Antibody variants against a DUF2922 domain-containing protein

The target is a DUF2922 domain-containing protein from Bacillota: MAQVLQLTFANIAGSTMTININDPKPNLTEAEVNAAMQTIIDQAVFSKDGFLFNVKKSARIVERNVTAIELIS

The starting antibody Fv, with its heavy (H:) and light (L:) chains each numbered sequentially: VH: QVQLVQSGAEVKKPGASVKVSCKASGYTFTDDLMHWVRQAPGQGLEWMGWILFDDGKIKYNEKFRGKATMTSDTSASTAYMELSSLRSDDTAVYYCARIDGEIISLEYWGQGTTVTVSS VL: DIVMTQSPSTLSASVGDRVTITCKASQDILIAVAWYQQKPGKAPKLLISDATSLQSGVPSRFSGSGSGTEFTLTISSLQPDDFATYFCQQNPEGSWTFGQGTKLEIK

The two are predicted to dock like this:
Amino acid sequence: MAQVLQLTFANIAGSTMTININDPKPNLTEAEVNAAMQTIIDQAVFSKDGFLFNVKKSARIVERNVTAIELIS
Amino acid sequence: QVQLVQSGAEVKKPGASVKVSCKASGYTFTDDLMHWVRQAPGQGLEWMGWILFDDGKIKYNEKFRGKATMTSDTSASTAYMELSSLRSDDTAVYYCARIDGEIISLEYWGQGTTVTVSS
Amino acid sequence: DIVMTQSPSTLSASVGDRVTITCKASQDILIAVAWYQQKPGKAPKLLISDATSLQSGVPSRFSGSGSGTEFTLTISSLQPDDFATYFCQQNPEGSWTFGQGTKLEIK
Repeated sequence: MAQVLQLTFANIAGSTMTININDPKPNLTEAEVNAAMQTIIDQAVFSKDGFLFNVKKSARIVERNVTAIELIS
Repeated sequence: QVQLVQSGAEVKKPGASVKVSCKASGYTFTDDLMHWVRQAPGQGLEWMGWILFDDGKIKYNEKFRGKATMTSDTSASTAYMELSSLRSDDTAVYYCARIDGEIISLEYWGQGTTVTVSS
Repeated sequence: DIVMTQSPSTLSASVGDRVTITCKASQDILIAVAWYQQKPGKAPKLLISDATSLQSGVPSRFSGSGSGTEFTLTISSLQPDDFATYFCQQNPEGSWTFGQGTKLEIK
């Protein structure tokens, strides 16, 4: 039910960074996700040890489903 | 075209030191990492570390901290690696290598420098 | 540091065979794996980056797969030129660890 879009980036030194986006738009396409990741890269605000996170590594949607079991008393 | 050209083979006695060079051409030499990788005879590849050309920032594989010293000369487009207090088990081929832009994998390799340590 | 364990250490195969080389990481490294080919007396050559991305000029018979902790390099139809030693490598957190290598020999 609750969904998180996980975007993972890398820098040239091999470090990675994951950004989590809660409740992403339904029916996201690869092109929309790719463009969003490129927008993040273009801001040039994320770095580690002076190396920008400017390489797209992965994107995935993580979903947690809870099914309630009704108790009758 | 990116090229990495290394210095020639070296024969040294135990206790000596050696300085291997790696000259880069065919790209802008700033804001880039040069990696060093060794290969002992009949053995696999071991990552030794990298140096960032402009400011000289360095990451060592801890195994080689104190054995290897990396330096660079940006104006000469050349990276150096010095090995100190040589022992026979430092006998190996030493490679320089770098990534290709945004591919976080070692695309370009030097031809290797053979260092032989023998009495 | 992350340990990369390759198997097998030596692989004997015939021209035309399908061969598979496996690399296991000691922890989840997503897709941060490269595969290299090295012939005697030569520098390594990058074949595959990011677990599956084939480098320009590398024959299409080479392919990579996997994510997380287990990765494979596959040669769909072995050619004489494919005799070499193959290495995997990972690079998360700035540690660029190689597997110990797999020597591919013609039978």

Every structure here is computed, and every outcome reflects a prediction about the interface rather than a measured affinity.

1. What happens if L:I31D puts a negative charge into CDR-L1? The calculation has no real preference. L:Ile31 only grazes the target's Lys57, and aspartate does the same. Opposite charges can attract, but this pair seems too loosely engaged to matter. The starting sequence remains the working design, the best so far, on which the next candidate is built and against which it is judged.

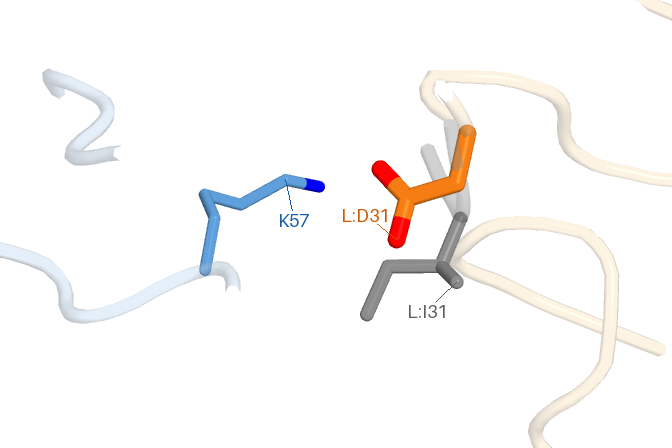
L:I31D beside target Lys57, with the old side chain in gray, the new one in orange and the target in blue. Only one of the repeated predictions is pictured each time, with dashes for its possible hydrogen bonds; the text counts only contacts that most of the models share.

2. Does it matter if L:P92N trades a rigid proline in CDR-L3 for a polar asparagine? This candidate comes out about level and is set aside. L:Pro92 brushes target Gly14, while asparagine brushes both Gly14 and Thr16. Nearby, L:Glu93 loses its salt bridge to target Lys48, and L:Trp96 loses its packing against target Ala13. Either those losses cost little or something offsets them.

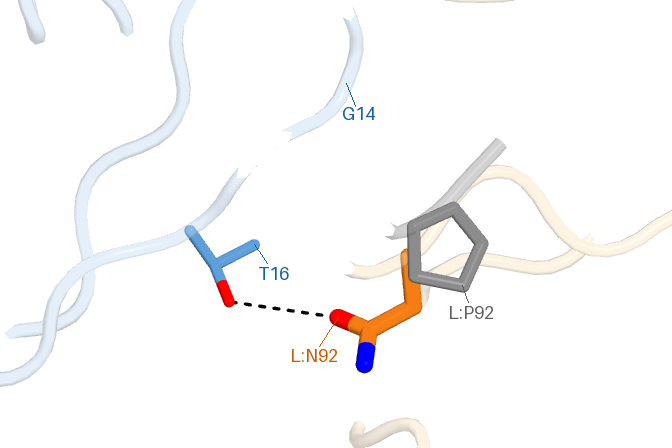
L:P92N with target Gly14 and Thr16.

3. How about L:E93D, which keeps a charge in CDR-L3 but shortens its reach? The calculation favors it, and it enters the working design. L:Glu93 has a salt bridge to target Lys48 and a backbone-to-backbone hydrogen bond with target Gly14, whereas aspartate holds no lasting contact. The contacts do not explain the gain, though they suggest that this salt bridge is dispensable.

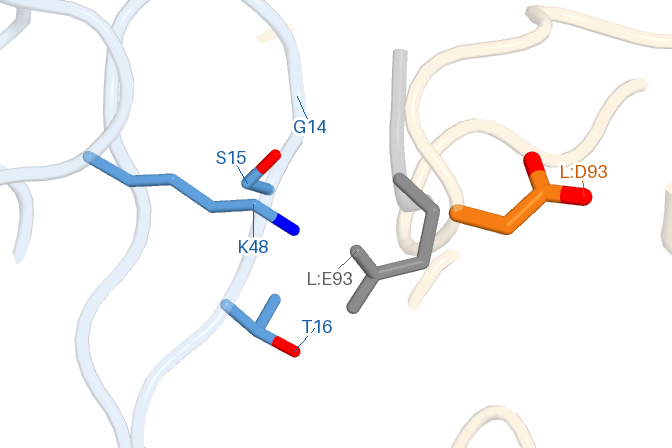
L:E93D with target Gly14, Ser15, Thr16 and Lys48.

4. Can one hydrophobic residue stand in for another in CDR-H3, as in H:I99M? This change is disfavored, so H:Ile99 stays. Both side chains rest against target Ile12, leaving no lost contact to blame. One possibility is that branched isoleucine fits this loop residue more snugly, while the more flexible methionine gives up more freedom to settle there.

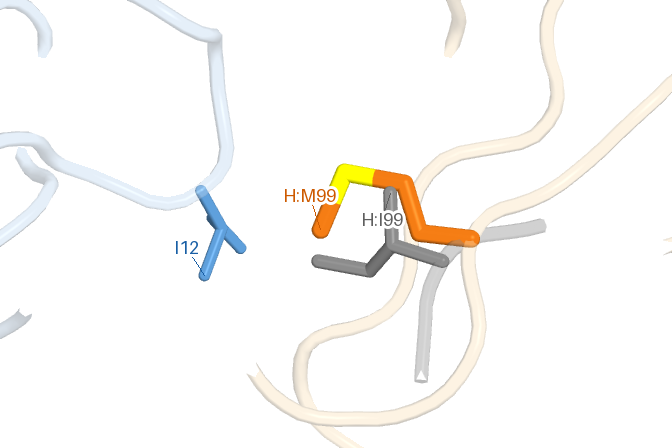
H:I99M beside target Ile12.

5. What should we expect when H:I104N places an amide further along CDR-H3? It is strongly disfavored by the calculation and is dropped. H:Ile104 lies against Val55 on a target strand, and with asparagine the complex can no longer be placed reliably. The likely difficulty is polarity: an amide needs hydrogen-bond partners when it leaves water, and a valine side chain offers none.

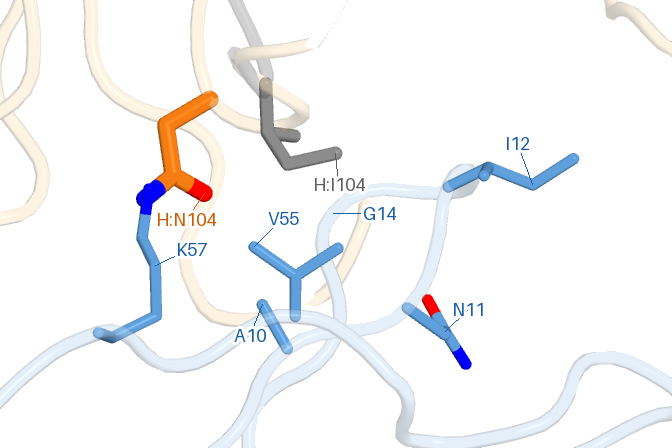
H:I104N laid onto the earlier design's pose, with target Ala10, Asn11, Ile12, Gly14, Val55 and Lys57.

6. What does H:W50M do by replacing an aromatic side chain in CDR-H2 with a flexible one? The calculation disfavors it. H:Trp50 spans the target loop residues Ala13 and Phe51, while methionine keeps only Ala13. The broad indole probably supplies a surface for the phenylalanine ring that a slender chain cannot match, and tryptophan is retained.

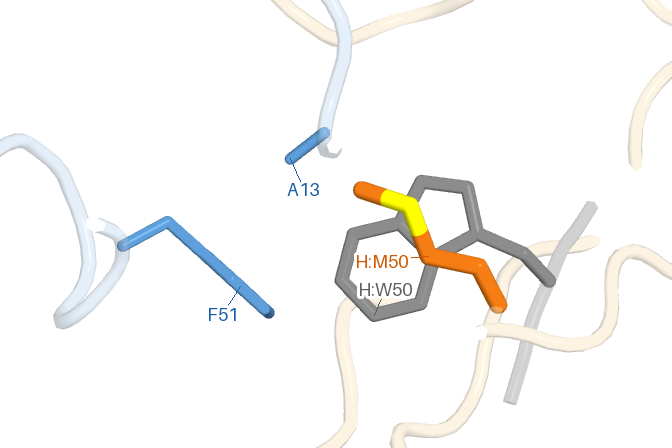
H:W50M with target Ala13 and Phe51.

7. Would the calculation notice H:L52I, a swap between isomers in CDR-H2? It does, and the candidate is disfavored. Leucine and isoleucine each sit against target Phe51, so the contacts alone give no reason. Moving the branch closer to the backbone may alter how the side chain meets the ring. The working design keeps H:Leu52.

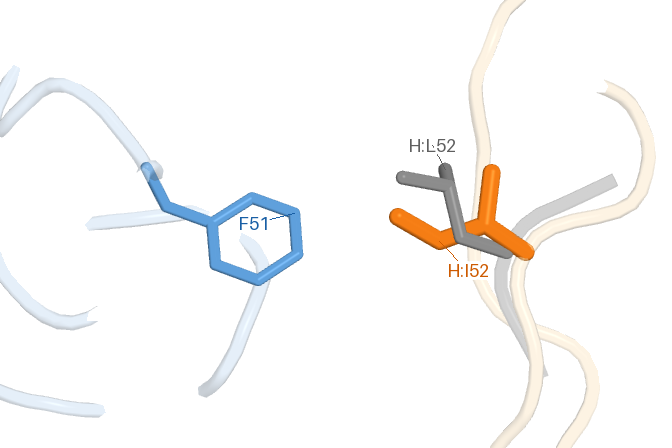
H:L52I beside target Phe51.

8. And how does the same swap fare in CDR-H1, as H:L33I? It too is disfavored and left behind. H:Leu33 nestles among target Ile12, Ala13 and Phe51, and isoleucine reaches the same partners. Again the contacts leave the result unexplained, but a side chain that bridges separate target loops may have little latitude in shape.

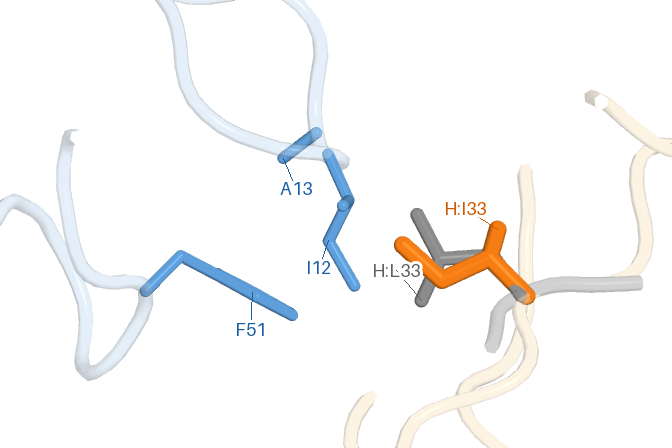
H:L33I with target Ile12, Ala13 and Phe51.

9. What follows when L:N91Y brings an aromatic ring into CDR-L3? The calculation disfavors this candidate by a wide margin. L:Asn91 fits against target Gly14, while the tyrosine variant yields no dependable arrangement of the complex. Glycine has no side chain, so the binder approaches the target's backbone here, and a bulky ring plausibly crowds that approach. Asparagine stays.

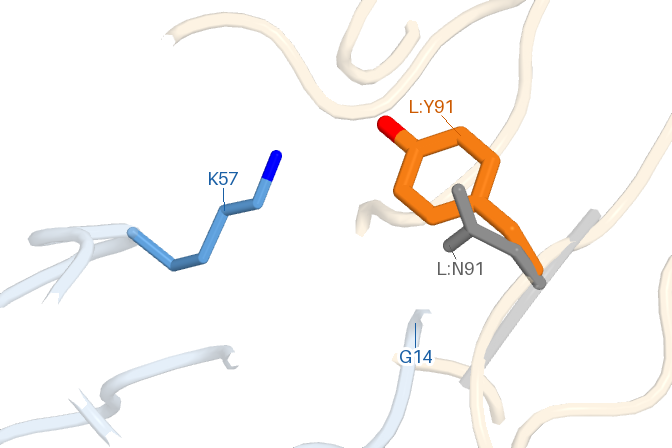
L:N91Y with target Gly14 and Lys57.

10. What if CDR-L3 sheds bulk instead, through L:W96A? This is heavily disfavored, and the tryptophan is kept. L:Trp96 covers target Ala13 and Gly14 and forms a hydrogen bond to the Ala13 backbone. With alanine, the prediction finds no convincing way to seat the antibody. A methyl group offers neither the indole's flat surface nor its hydrogen-bond donor, although this candidate cannot tell us which loss matters more.

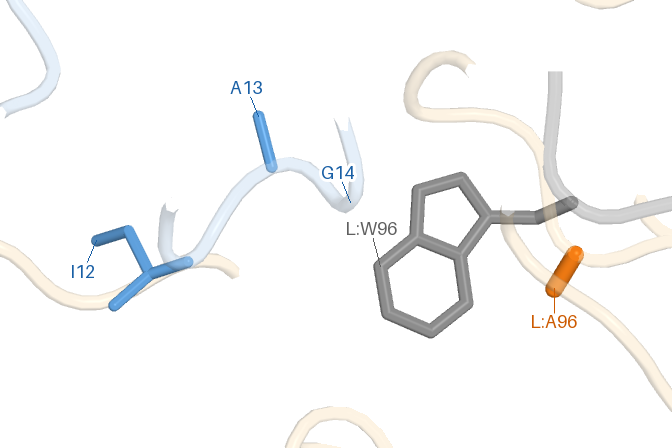
L:W96A with target Ile12, Ala13 and Gly14.

11. Back in CDR-H3, how does the larger side chain of H:I104Y compare? It is disfavored, though less severely than asparagine, and H:Ile104 remains. Isoleucine meets target Val55, but the tyrosine variant's placement is too uncertain to assign contacts. Tyrosine may preserve some useful hydrophobic character while being too large, or too polar at its tip, for this spot.

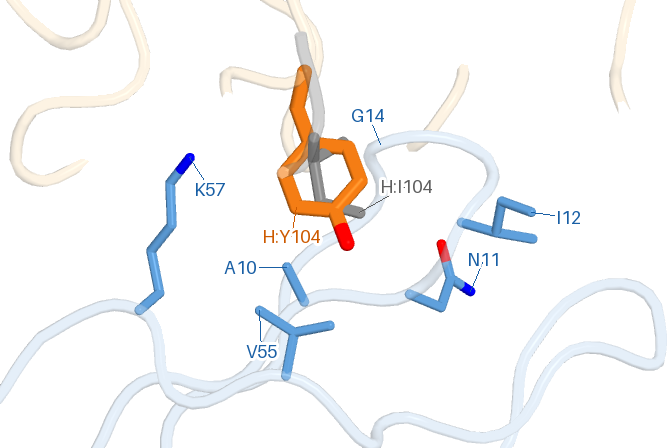
H:I104Y with target Ala10, Asn11, Ile12, Gly14, Val55 and Lys57.

12. What comes of L:D50P, which exchanges an acid in CDR-L2 for proline? The calculation strongly disfavors it, so it is not adopted. L:Asp50 forms a salt bridge with Lys57 on a target strand, and the proline variant has no trustworthy docked structure. Proline both removes the charge and constrains the backbone, so either effect could be responsible.

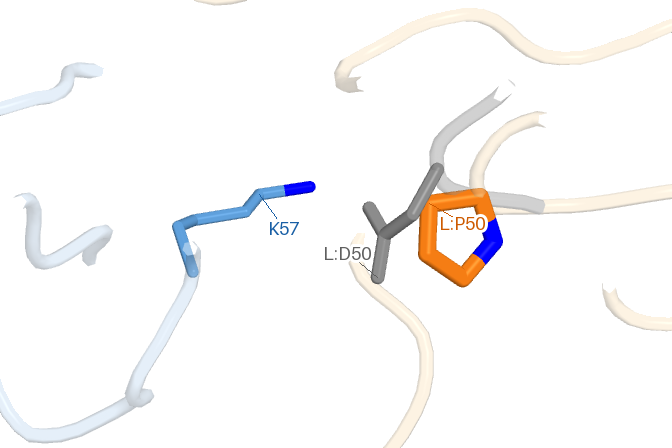
L:D50P beside target Lys57.

13. Is the answer any different for L:D50Y, which leaves the backbone freer? No, this candidate is also strongly disfavored. Tyrosine cannot reproduce the salt bridge to target Lys57, and the complex is again poorly defined. Its bulk may add a problem of its own, but the lost negative charge is the simplest explanation common to both replacements. L:Asp50 is retained.

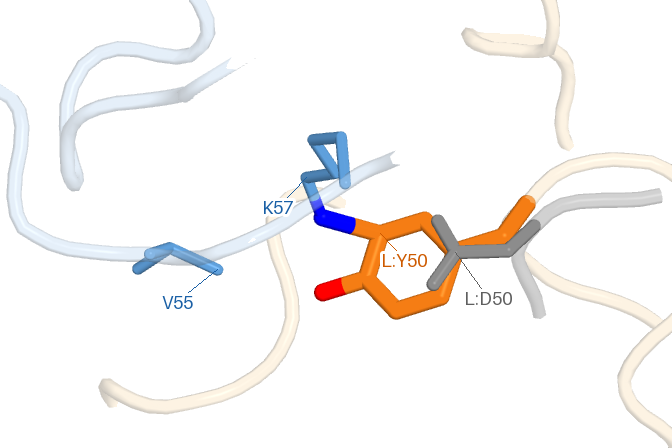
L:D50Y with target Val55 and Lys57.

14. How does CDR-L1 respond to the polar ring introduced by L:L30H? The change is neither favored nor disfavored, and leucine stays. L:Leu30 leans on target Thr8, whereas histidine skims target Gln6, Thr8, Thr18, Ser58 and Arg60. Glancing contacts across this polar surface appear to be worth about as much as the firmer, more local one they replace.

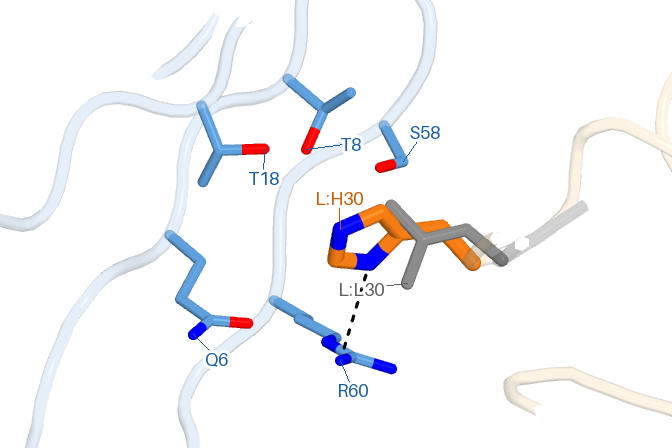
L:L30H with target Gln6, Thr8, Thr18, Ser58 and Arg60.

15. What happens when H:G101R gives a CDR-H3 glycine a long, charged side chain? The candidate is favored by the calculation, and H:G101R joins L:E93D in the working design. Glycine has no persistent contact, while arginine lightly reaches target Ile12 and Val55. H:Ile103 also gains a backbone hydrogen bond to target Lys57. Since the arginine forms no salt bridge with the target, the benefit may come from its aliphatic stem or from a better-positioned loop once the flexible glycine is gone.

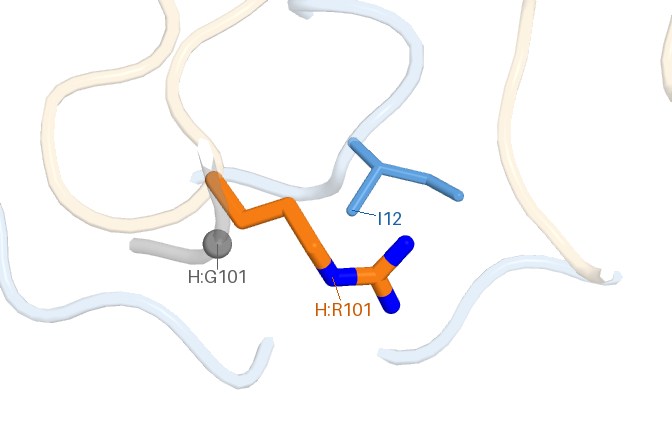
H:G101R beside target Ile12.

16. Does trimming a carbon from CDR-H3 with H:I104V make a difference? The calculation is essentially indifferent, so isoleucine is kept. In the current working design H:Ile104 contacts target Ile12 as well as Val55, and valine preserves both, while L:Asp50 picks up packing against target Lys57. Taken with the asparagine and tyrosine results, this suggests that the position suits a compact, branched hydrophobic residue, with some leeway in length.

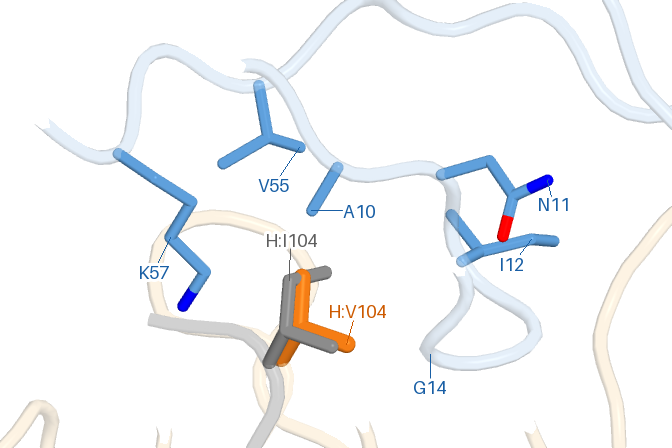
H:I104V with target Ala10, Asn11, Ile12, Gly14, Val55 and Lys57.

17. What about replacing the CDR-L3 proline with a small residue, as in L:P92A? This change is favored and carried forward. By now L:Pro92 rests against target Thr16 and shares a backbone-to-backbone hydrogen bond with it. Alanine gives up that packing but adds backbone hydrogen bonding to target Gly14 and Thr16. The backbones of L:Asp93 and L:Gly94 also pair with target Gly14, and H:Ile104 gains contact with target Asn11, although L:Asn91 no longer presses against Gly14. Unlike proline, alanine has a backbone NH, which may help the loop align with the target strand. Asparagine has one too, so its neutral result could reflect its larger, polar side chain or the earlier design that hosts it.

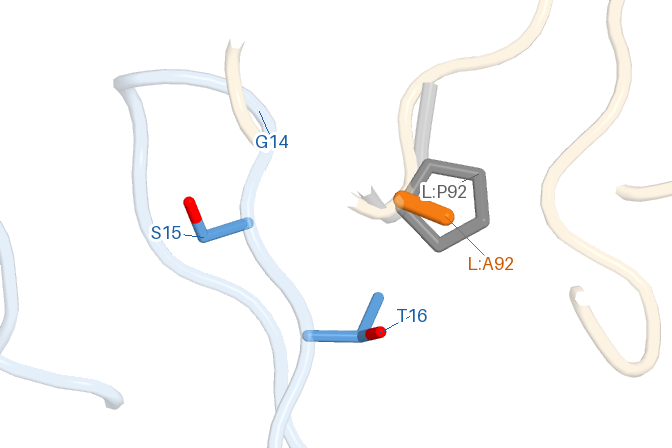
L:P92A with target Gly14, Ser15 and Thr16.

The best design overall combines L:E93D/H:G101R/L:P92A. The calculation strongly favors it over the start, and its predicted interface is moderately confident.

Its sequence is: VH: QVQLVQSGAEVKKPGASVKVSCKASGYTFTDDLMHWVRQAPGQGLEWMGWILFDDGKIKYNEKFRGKATMTSDTSASTAYMELSSLRSDDTAVYYCARIDREIISLEYWGQGTTVTVSS VL: DIVMTQSPSTLSASVGDRVTITCKASQDILIAVAWYQQKPGKAPKLLISDATSLQSGVPSRFSGSGSGTEFTLTISSLQPDDFATYFCQQNADGSWTFGQGTKLEIK

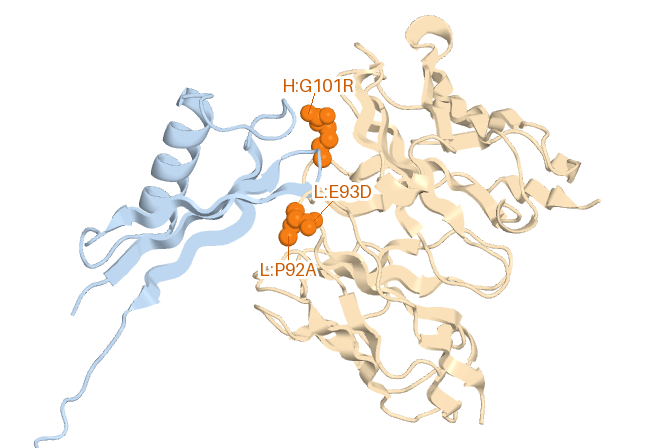
The whole final complex, with the target in pale blue, the binder in pale orange and the side chains that differ from the start as orange spheres.

So what does this target want from a binder? Around its loop residues Ile12, Ala13 and Phe51, the predictions favor a closely fitted hydrophobic surface made of H:Leu33, H:Trp50, H:Leu52 and H:Ile99. Shape appears to count, since even the conservative replacements tried there are disfavored. Beside target Val55, they favor isoleucine or valine at H:104, and nearby they prefer arginine to glycine at H:101.

Along target Ala13 to Thr16, the predictions favor the large ring and hydrogen-bond donor of L:Trp96, together with a CDR-L3 that pairs backbone to backbone, carrying alanine at L:92 and aspartate at L:93. Charge matters selectively: the acid at L:50, facing target Lys57, is strongly preferred, while the salt bridge to target Lys48 can go. H:Lys57 and H:Lys59 engage target Asp49 in the final model, but their importance is untested, and L:30 and L:31 tolerate the replacements tried.

The predictions argue most firmly against a polar amide at H:104, a bulky ring at L:91, cutting L:Trp96 down to a small residue, and giving up the acid at L:50.